Target, a bacterial oxidized purine nucleoside triphosphate hydrolase: MVHATLCFVIRVGASSCVLLGKKKRGFGMGKYNGIGGKLDPGESPEACIIREVHEEVGLTIPAHALRAVGEITFRFPFEPSFDHFVHVFIATQWDGDPVETAEMEPHWFACHDIPYEKMWQDDAYWLPIVLHGKTIRAEFTFAQDNETVTSWNIHDRDHVSR

Starting binder, an 85-residue minibinder: MGRERIRRAIDRLLDRVDLSDEEREEFRRIAEKLFRRFRRIFRRNGIPDETIKEAHVDYYIDLLKELFVEFVEERDRRRRRRRRQ

A model of the two together, with the target as the first chain:
Amino acid sequence: MVHATLCFVIRVGASSCVLLGKKKRGFGMGKYNGIGGKLDPGESPEACIIREVHEEVGLTIPAHALRAVGEITFRFPFEPSFDHFVHVFIATQWDGDPVETAEMEPHWFACHDIPYEKMWQDDAYWLPIVLHGKTIRAEFTFAQDNETVTSWNIHDRDHVSR
Amino acid sequence: MGRERIRRAIDRLLDRVDLSDEEREEFRRIAEKLFRRFRRIFRRNGIPDETIKEAHVDYYIDLLKELFVEFVEERDRRRRRRRRQ
Repeated sequence: MVHATLCFVIRVGASSCVLLGKKKRGFGMGKYNGIGGKLDPGESPEACIIREVHEEVGLTIPAHALRAVGEITFRFPFEPSFDHFVHVFIATQWDGDPVETAEMEPHWFACHDIPYEKMWQDDAYWLPIVLHGKTIRAEFTFAQDNETVTSWNIHDRDHVSR
Repeated sequence: MGRERIRRAIDRLLDRVDLSDEEREEFRRIAEKLFRRFRRIFRRNGIPDETIKEAHVDYYIDLLKELFVEFVEERDRRRRRRRRQ
């Protein structure tokens, strides 16, 4: 199964904001998402996030600023080559300002104004939970269209000390 | 879907600050707009199991607290501007 990463950069304040990227090409083009990508051979999830965030939006995240908040399995029964295991992180420290690249157009959204209707359908089920500070383990299964969620399991986990 | 928990949270916030009846109604409208967004998301995807539902309500309440702080700060700015005019 392919392993990938997803990072949500959070600007904490009176109204906390999350950095999302509008994908400019490929699978999911036009959707907003967190920043991430597939692990290279031998790469840790943390190293992958640091690399992908820098490549896609130009931010430098120190390794100690990453907090693991979730592990999600995505299953595509009608296209099993799409099956992914995703390591989810939050970061509240970084250097630089987000820049647009060939891959992504970055945008800040207030947490009360996250555009779930312009994101993958599963995000609305779990993103609020991790933004509230909980850690999750989840599974999502998609319909034949590879867009519609048909079933899910979400477990609220305390994995910070483990 | 936790409507009573949300209503109580709004009432507790409104009771923390001396607000006029008009200011109270203004914040209730802001809170209702946020709640309508959440209802729309849940309707499209069905309501999650109890654990997910509770976590969504907790998140909504956290967002209301942030919005309330901003609301009070803007109200205070408006009152200061009126005194200067």

The site on the target comprised a helical stretch from Q121 to H132, the strand residues W152 and I154, and loops spanning G13 to S16 and C111 to W120. The starting binder had no reliable placement on the target. Every structure and binding outcome here was computed, not measured. Swaps were always in the binder, and each variant was compared with the reference, the best design up to that point.

## Variant 1: position 37

Swapping R to K at position 37, in the binder's second helix, left the design about as likely to bind, by the model. Both side chains are long and positive, and neither version settled on the target. The starting design remained the reference.

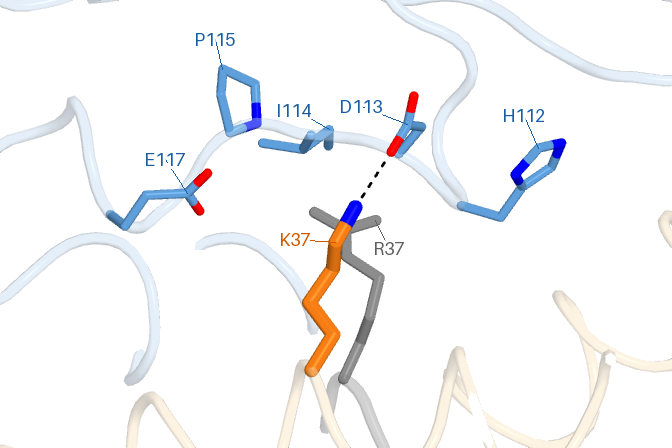
R to K at position 37 near target H112, D113 and E117, with the old side chain gray, the new one orange and target residues blue. Here and below, any dashes link polar atoms that lie close in one sampled model; only those that persist from model to model count as bonds in the text.

## Variant 2: positions 38 and 47

F to Q at position 38 and I to V at position 47 together gave what was expected to be a stronger binder. The design now had a defined placement, although Q38, in the second helix, made no consistent contact and V47, in the following loop, only grazed target W152. Such sparse contacts did not explain the gain. Both swaps were carried forward.

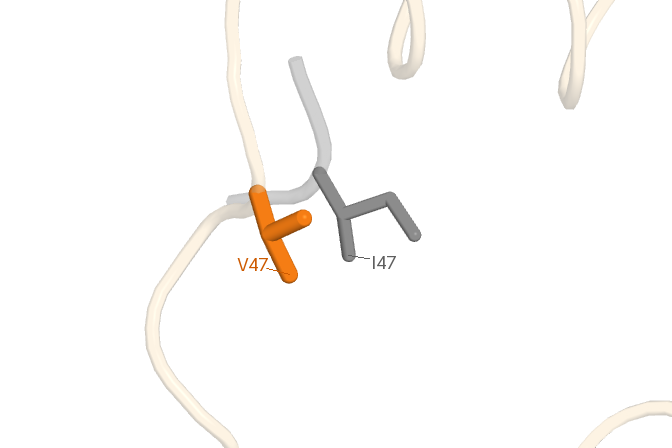
I to V at position 47, with no target residue near enough to draw.

## Variant 3: positions 48 and 67

P to T at position 48, paired with L to S at position 67, was computed to be unfavorable. The binder's loop residue P48 had rested against target W152, and L67, in the third helix, against target H112. With small polar side chains at both positions, the placement became uncertain. Losing nonpolar contact with either ring could have been responsible, and the pair was dropped.

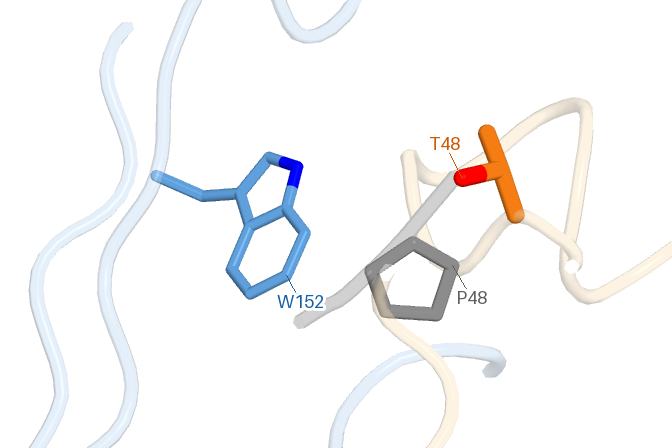
P to T at position 48 beside target W152, with the variant overlaid on the earlier design's pose.

## Variant 4: positions 52 and 67

With I to M at position 52 and L to I at position 67, the design was less likely to bind, by the model. In the reference's third helix, I52 had lain against target I129 and I154, and L67 against target H112. The variant had no dependable placement. Both replacements were still hydrophobic, so side-chain shape may have mattered at one or both positions. Neither was kept.

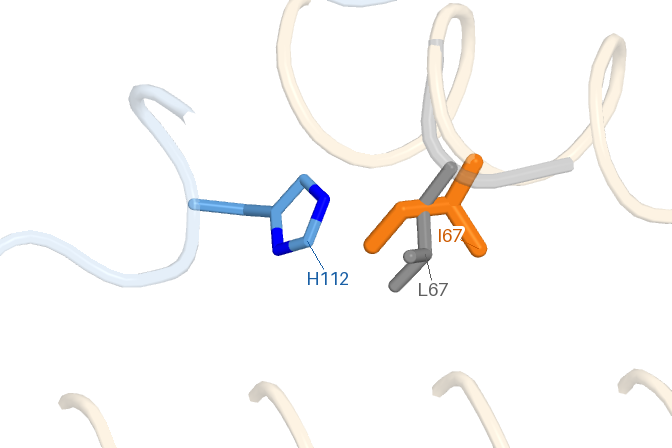
L to I at position 67 beside target H112.

## Variant 5: position 45

N to R at position 45, in the second helix, was computed to be favorable. N45 had hydrogen-bonded to target Q121, touched Q121 and Y125, and bonded to Y125 through its own backbone. R45 lay along target E117, Q121 and A124, hydrogen-bonded to the backbone of M119, and used its own backbone to bond to Q121. Arginine's long stem and hydrogen-donating tip probably let it both cover this surface and reach the loop.

Elsewhere, binder R37 and Q38 gained bonds to the backbone of target H112, while R37 lost its links to target I114 and E117. This variant became the reference.

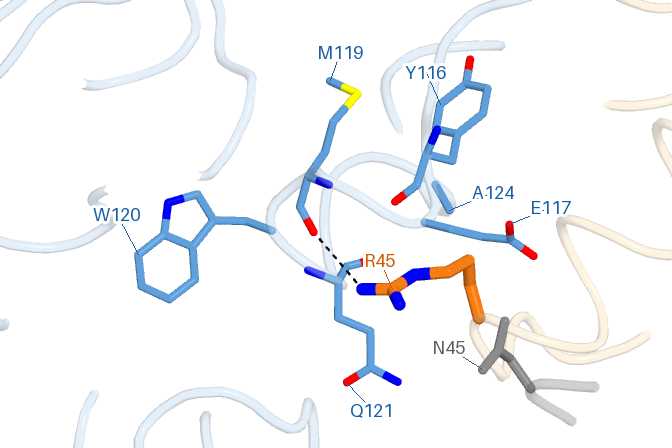
N to R at position 45 among target E117, M119, Q121 and A124, with the old binder overlaid on the new pose.

## Variant 6: positions 10 and 39

The design carrying I to V at position 10 and R to V at position 39 was more likely to bind, by the model. Neither position, in the first and second helices respectively, touched the target consistently before or after. Binder H56 gained a hydrogen bond to the backbone of target Y125, so any benefit was presumably indirect. Both valines were retained.

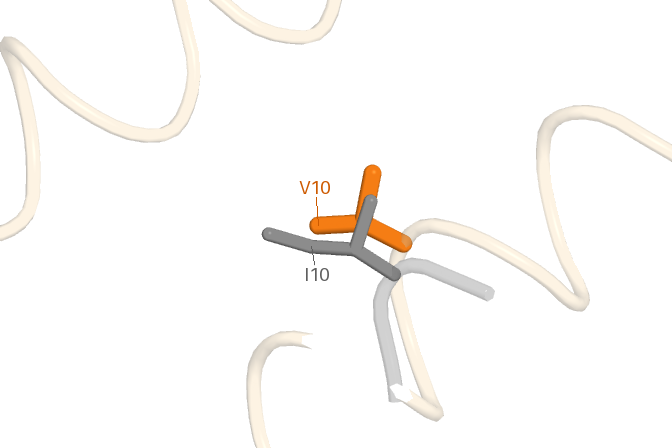
I to V at position 10, with no target residue close enough to show.

## Variant 7: position 51

Changing T to L at position 51 produced a design expected to be a stronger binder. T51, early in the third helix, had only brushed target Y125, whereas L51 nestled against Y125, W152 and I154. A larger nonpolar side chain plausibly filled this aromatic and aliphatic patch better. The gain came despite a lost hydrogen bond between binder E70 and target S15, and L51 joined the reference.

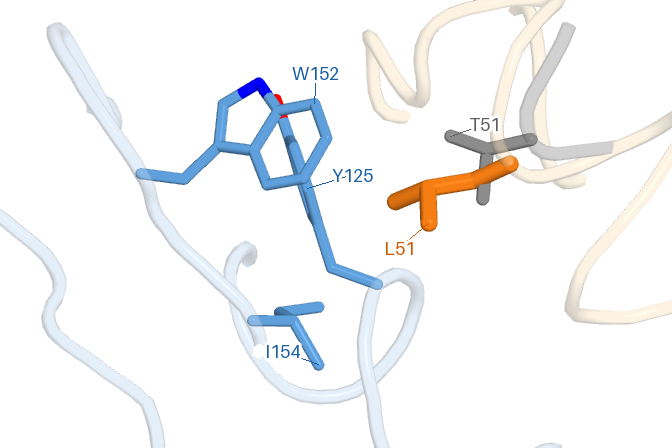
T to L at position 51 beside target Y125, W152 and I154.

## Variant 8: positions 48 and 56

P to F at position 48 and H to F at position 56 were together computed to be strongly unfavorable. Binder P48 had contacted target Y125 and W152, while F48 contacted W152 and I154. H56, in the third helix, had hydrogen-bonded to the backbone of target A124 and Y125 and touched P128. F56 touched P128 and I129, but its ring could not supply those bonds.

The whole binder shifted, and its R37 and Q38 lost their bonds to target H112. The extra bulk, the missing polar ring, or both may have displaced it. The reference stood.

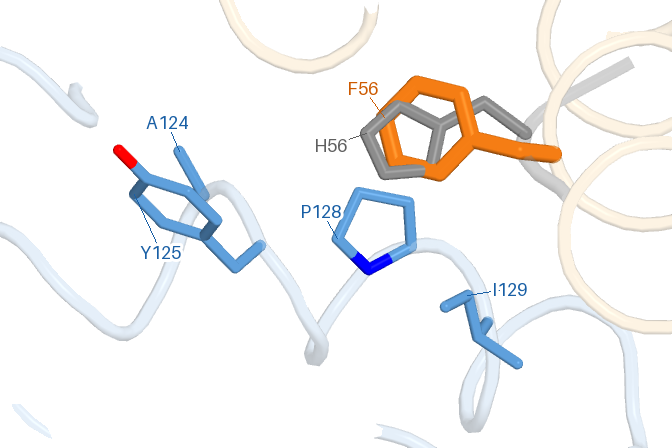
H to F at position 56 near target A124, Y125, P128 and I129.

## Variant 9: positions 37, 42 and 55

R to K at position 37, F to Y at position 42 and A to P at position 55 jointly made the design more likely to bind, by the model. K37 kept the salt bridge to target D113 but lacked arginine's bond to the H112 backbone. Y42, in the second helix, still met target Y116 and P128 but no longer A124. P55, in the third helix, touched target I129 as alanine had.

Binder H56 gained packing against target Y125, and binder Y59 against H132, while other contacts, including a salt bridge from binder D58 to target K134, disappeared. This mixed exchange singled out no one swap, and all three went forward.

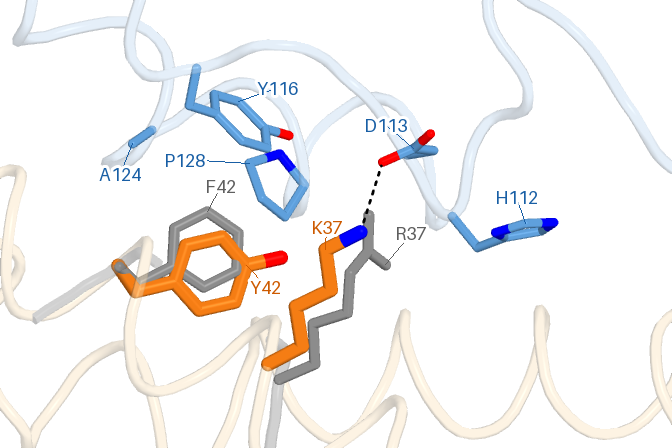
F to Y at position 42 and R to K at position 37, with target H112, D113, Y116, A124 and P128.

## Variant 10: positions 7 and 34

Combining R to E at position 7 with L to F at position 34 gave what was expected to be a weaker binder. Position 7, in the first helix, had no lasting target contact either way. F34, in the second helix, leaned on target H112 just as leucine had. Binder Y42 gained a hydrogen bond to target Y116, but the salt bridge from binder R44 to target E117 was lost, which may have contributed. Both swaps were discarded.

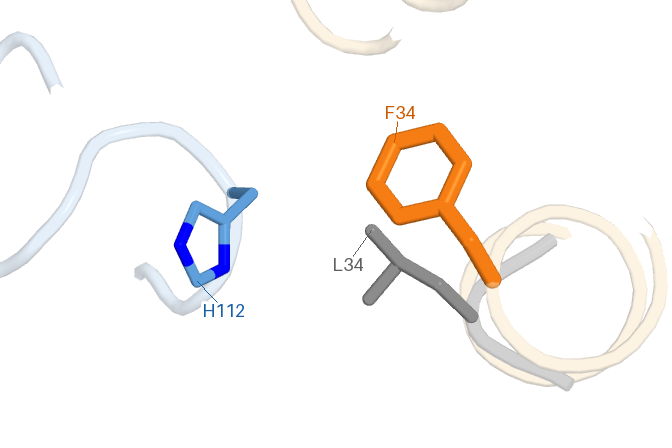
L to F at position 34 beside target H112.

## Variant 11: positions 45 and 51

Reverting R to N at position 45 and L to T at position 51 left the design far less likely to bind, by the model. N45 still touched target Q121 and A124, but lacked arginine's bonds to the Y116 and M119 backbone and its packing on Y116 and E117. T51 retained target W152 but lost Y125. Binder R44 also lost its salt bridge. This agreed with the separate gains in variants 5 and 7, and the reference kept both longer side chains.

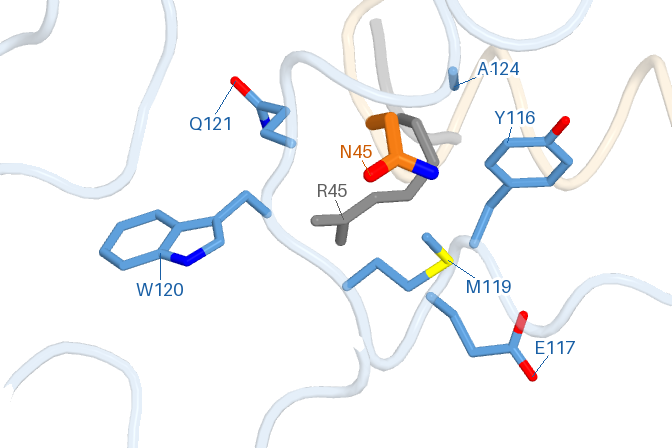
R to N at position 45 among target Y116, E117, M119, Q121 and A124.

## Variant 12: positions 34 and 56

L to F at position 34 together with H to V at position 56 was computed to be unfavorable. F34 again preserved the contact with target H112. V56 still touched target P128, but gave up histidine's packing on Y125 and its bonds to the A124 and Y125 backbone. Those bonds were a plausible cause, since valine's side chain cannot form them, though the swap was not tested alone. The reference was unchanged.

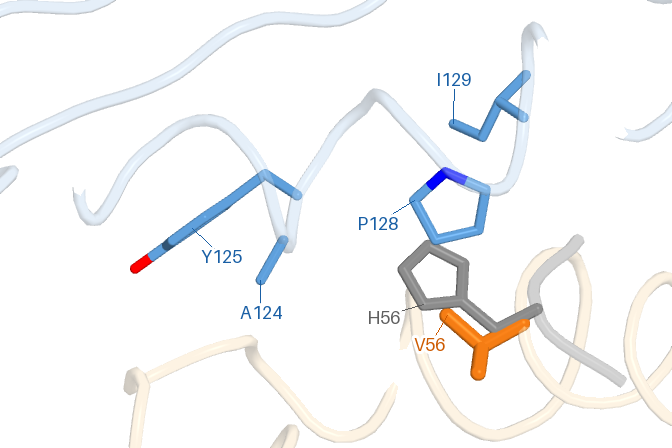
H to V at position 56 near target A124, Y125, P128 and I129.

## Variant 13: positions 51 and 66

After L to V at position 51 and E to S at position 66, the design was expected to be a much weaker binder. V51 reached the same target residues as leucine, Y125 and W152, with less bulk. E66, in the third helix, had lain against target A14 and S16 and bonded to both the side chain and backbone of S16. The shorter S66 instead bonded to the A14 backbone and touched S15.

Binder Y42 also lost its packing on target Y116 and P128, suggesting that shortening one or both side chains disturbed the wider interface. Neither swap was adopted.

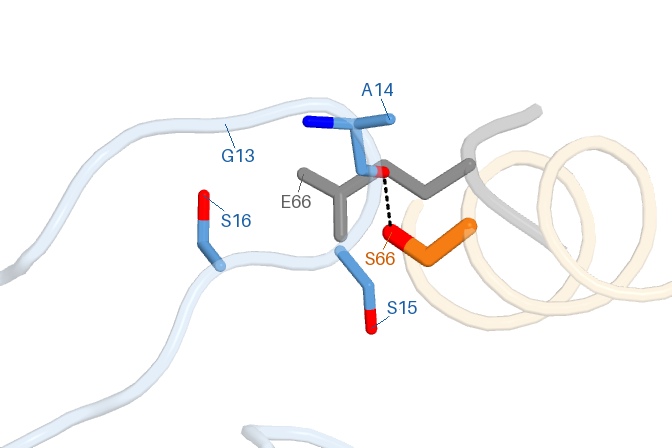
E to S at position 66 beside target A14, S15 and S16.

## Variant 14: positions 8, 42 and 84

R to E at position 8, Y to F at position 42 and R to G at position 84 made binding less likely, by the model. Positions 8 and 84, in the first and third helices, had no persistent target contacts in either design. F42 kept target Y116 and P128 and added A124, while binder H56 lost its packing on target Y125. The cause could not be assigned among the three swaps, and none was kept.

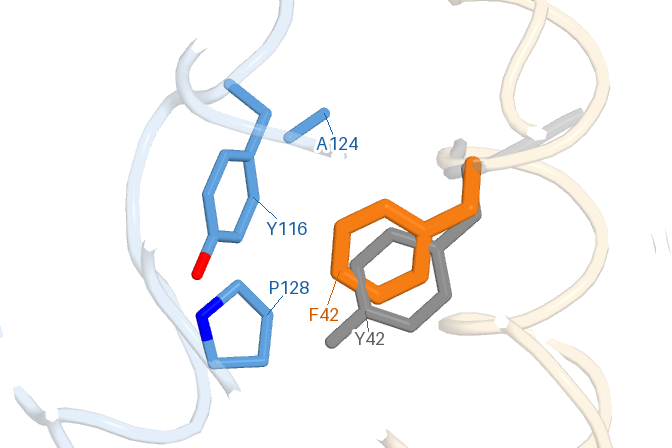
Y to F at position 42 near target Y116, A124 and P128.

## Variant 15: positions 7 and 56

The pairing of R to E at position 7 and H to V at position 56 was computed to be unfavorable. E7 made no regular target contact, and V56 again touched only target P128, without histidine's hydrogen bonds. Every replacement of H56 had now removed those bonds and fared worse, though always alongside another swap. The reference stayed in place.

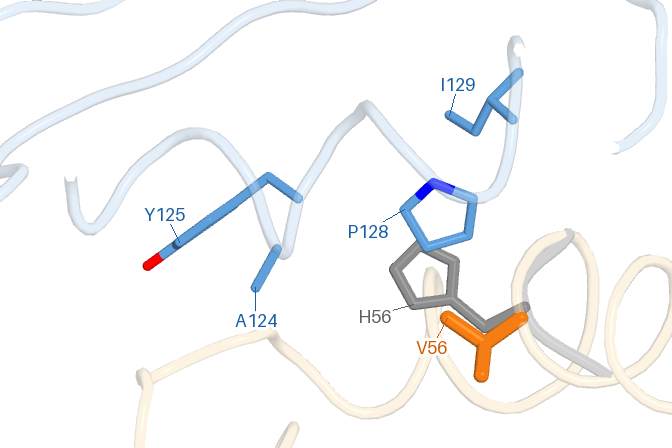
H to V at position 56, shown with target A124, Y125, P128 and I129.

## Variant 16: positions 20 and 42

S to T at position 20 with Y to F at position 42 yielded a design expected to be a weaker binder, and it was set aside. Position 20, in a binder loop, formed no steady contact as either residue. F42 again added target A124 to Y116 and P128. Variants 9, 14 and 16 all pointed toward tyrosine here, but none isolated it, and the contacts did not reveal what its hydroxyl offered.

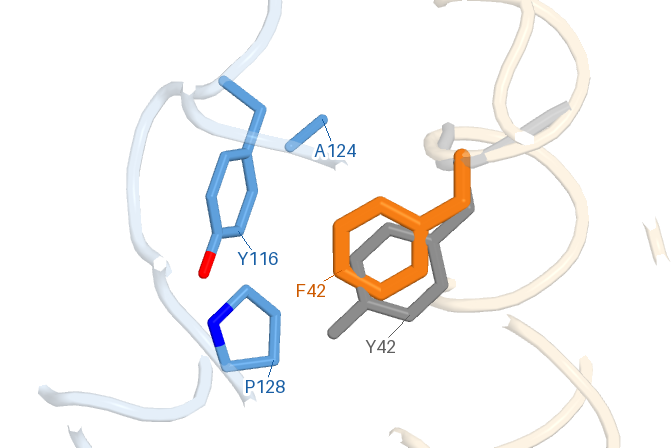
Y to F at position 42, shown with target Y116, A124 and P128.

## Variant 17: position 73

E to L at position 73 was computed to be roughly neutral. Neither side chain at this third-helix position engaged the target consistently, which probably explained why trading a charge for a nonpolar group mattered so little. The reference kept E73.

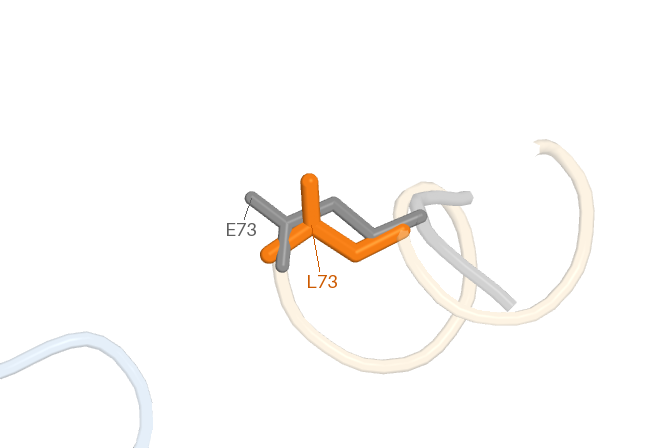
E to L at position 73, with no target residue within drawing range.

## The resulting design

The best design overall was variant 9: MGRERIRRAVDRLLDRVDLSDEEREEFRRIAEKLFRKQVRIYRRRGVPDELIKEPHVDYYIDLLKELFVEFVEERDRRRRRRRRQ

It carried V10, K37, Q38, V39, Y42, R45, V47, L51 and P55. By the model, it was far more likely to bind than the starting design, and its interface was predicted with confidence.

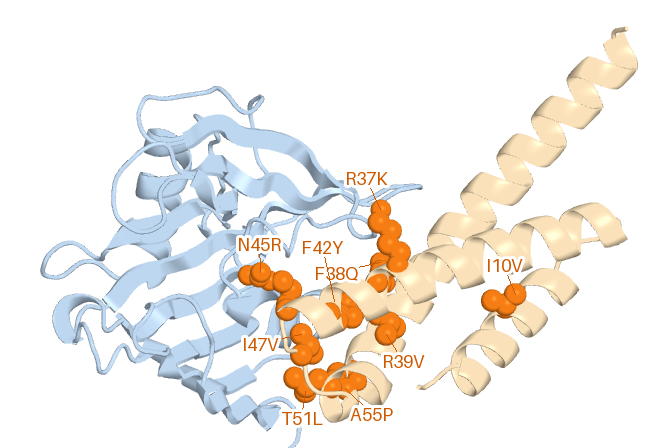
The whole final complex, with the target pale blue, the binder pale orange and side chains that differ from the start as orange spheres.

## What the target wanted

The predictions favored a binder that engaged the site through its second and third helices and the loop between them. The clearest preferences, each supported by a single swap, were a long, hydrogen-donating arginine at position 45, reaching the backbone of target Y116 and M119, and a sizeable nonpolar leucine at position 51, against target Y125 and W152.

Combined swaps gave more tentative support to a compact proline at position 48, a hydrogen-bonding histidine at 56, tyrosine at 42, leucine at 34, and a glutamate at 66 long enough to reach target S16. The modelled interface also used positive side chains at binder positions 37 and 44, opposite target D113 and E117, a polar Q38 at the target H112 backbone, and an aromatic Y59 against target P128, L131 and H132.

The predictions argued against shortening positions 45, 51 or 66, making position 56 nonpolar, or replacing P48. Early variants that replaced binder L67, along with P48 or I52, lost their placement altogether. Added aromatic bulk was no dependable route to stronger predicted binding, since every variant that introduced a phenylalanine fared worse than its reference.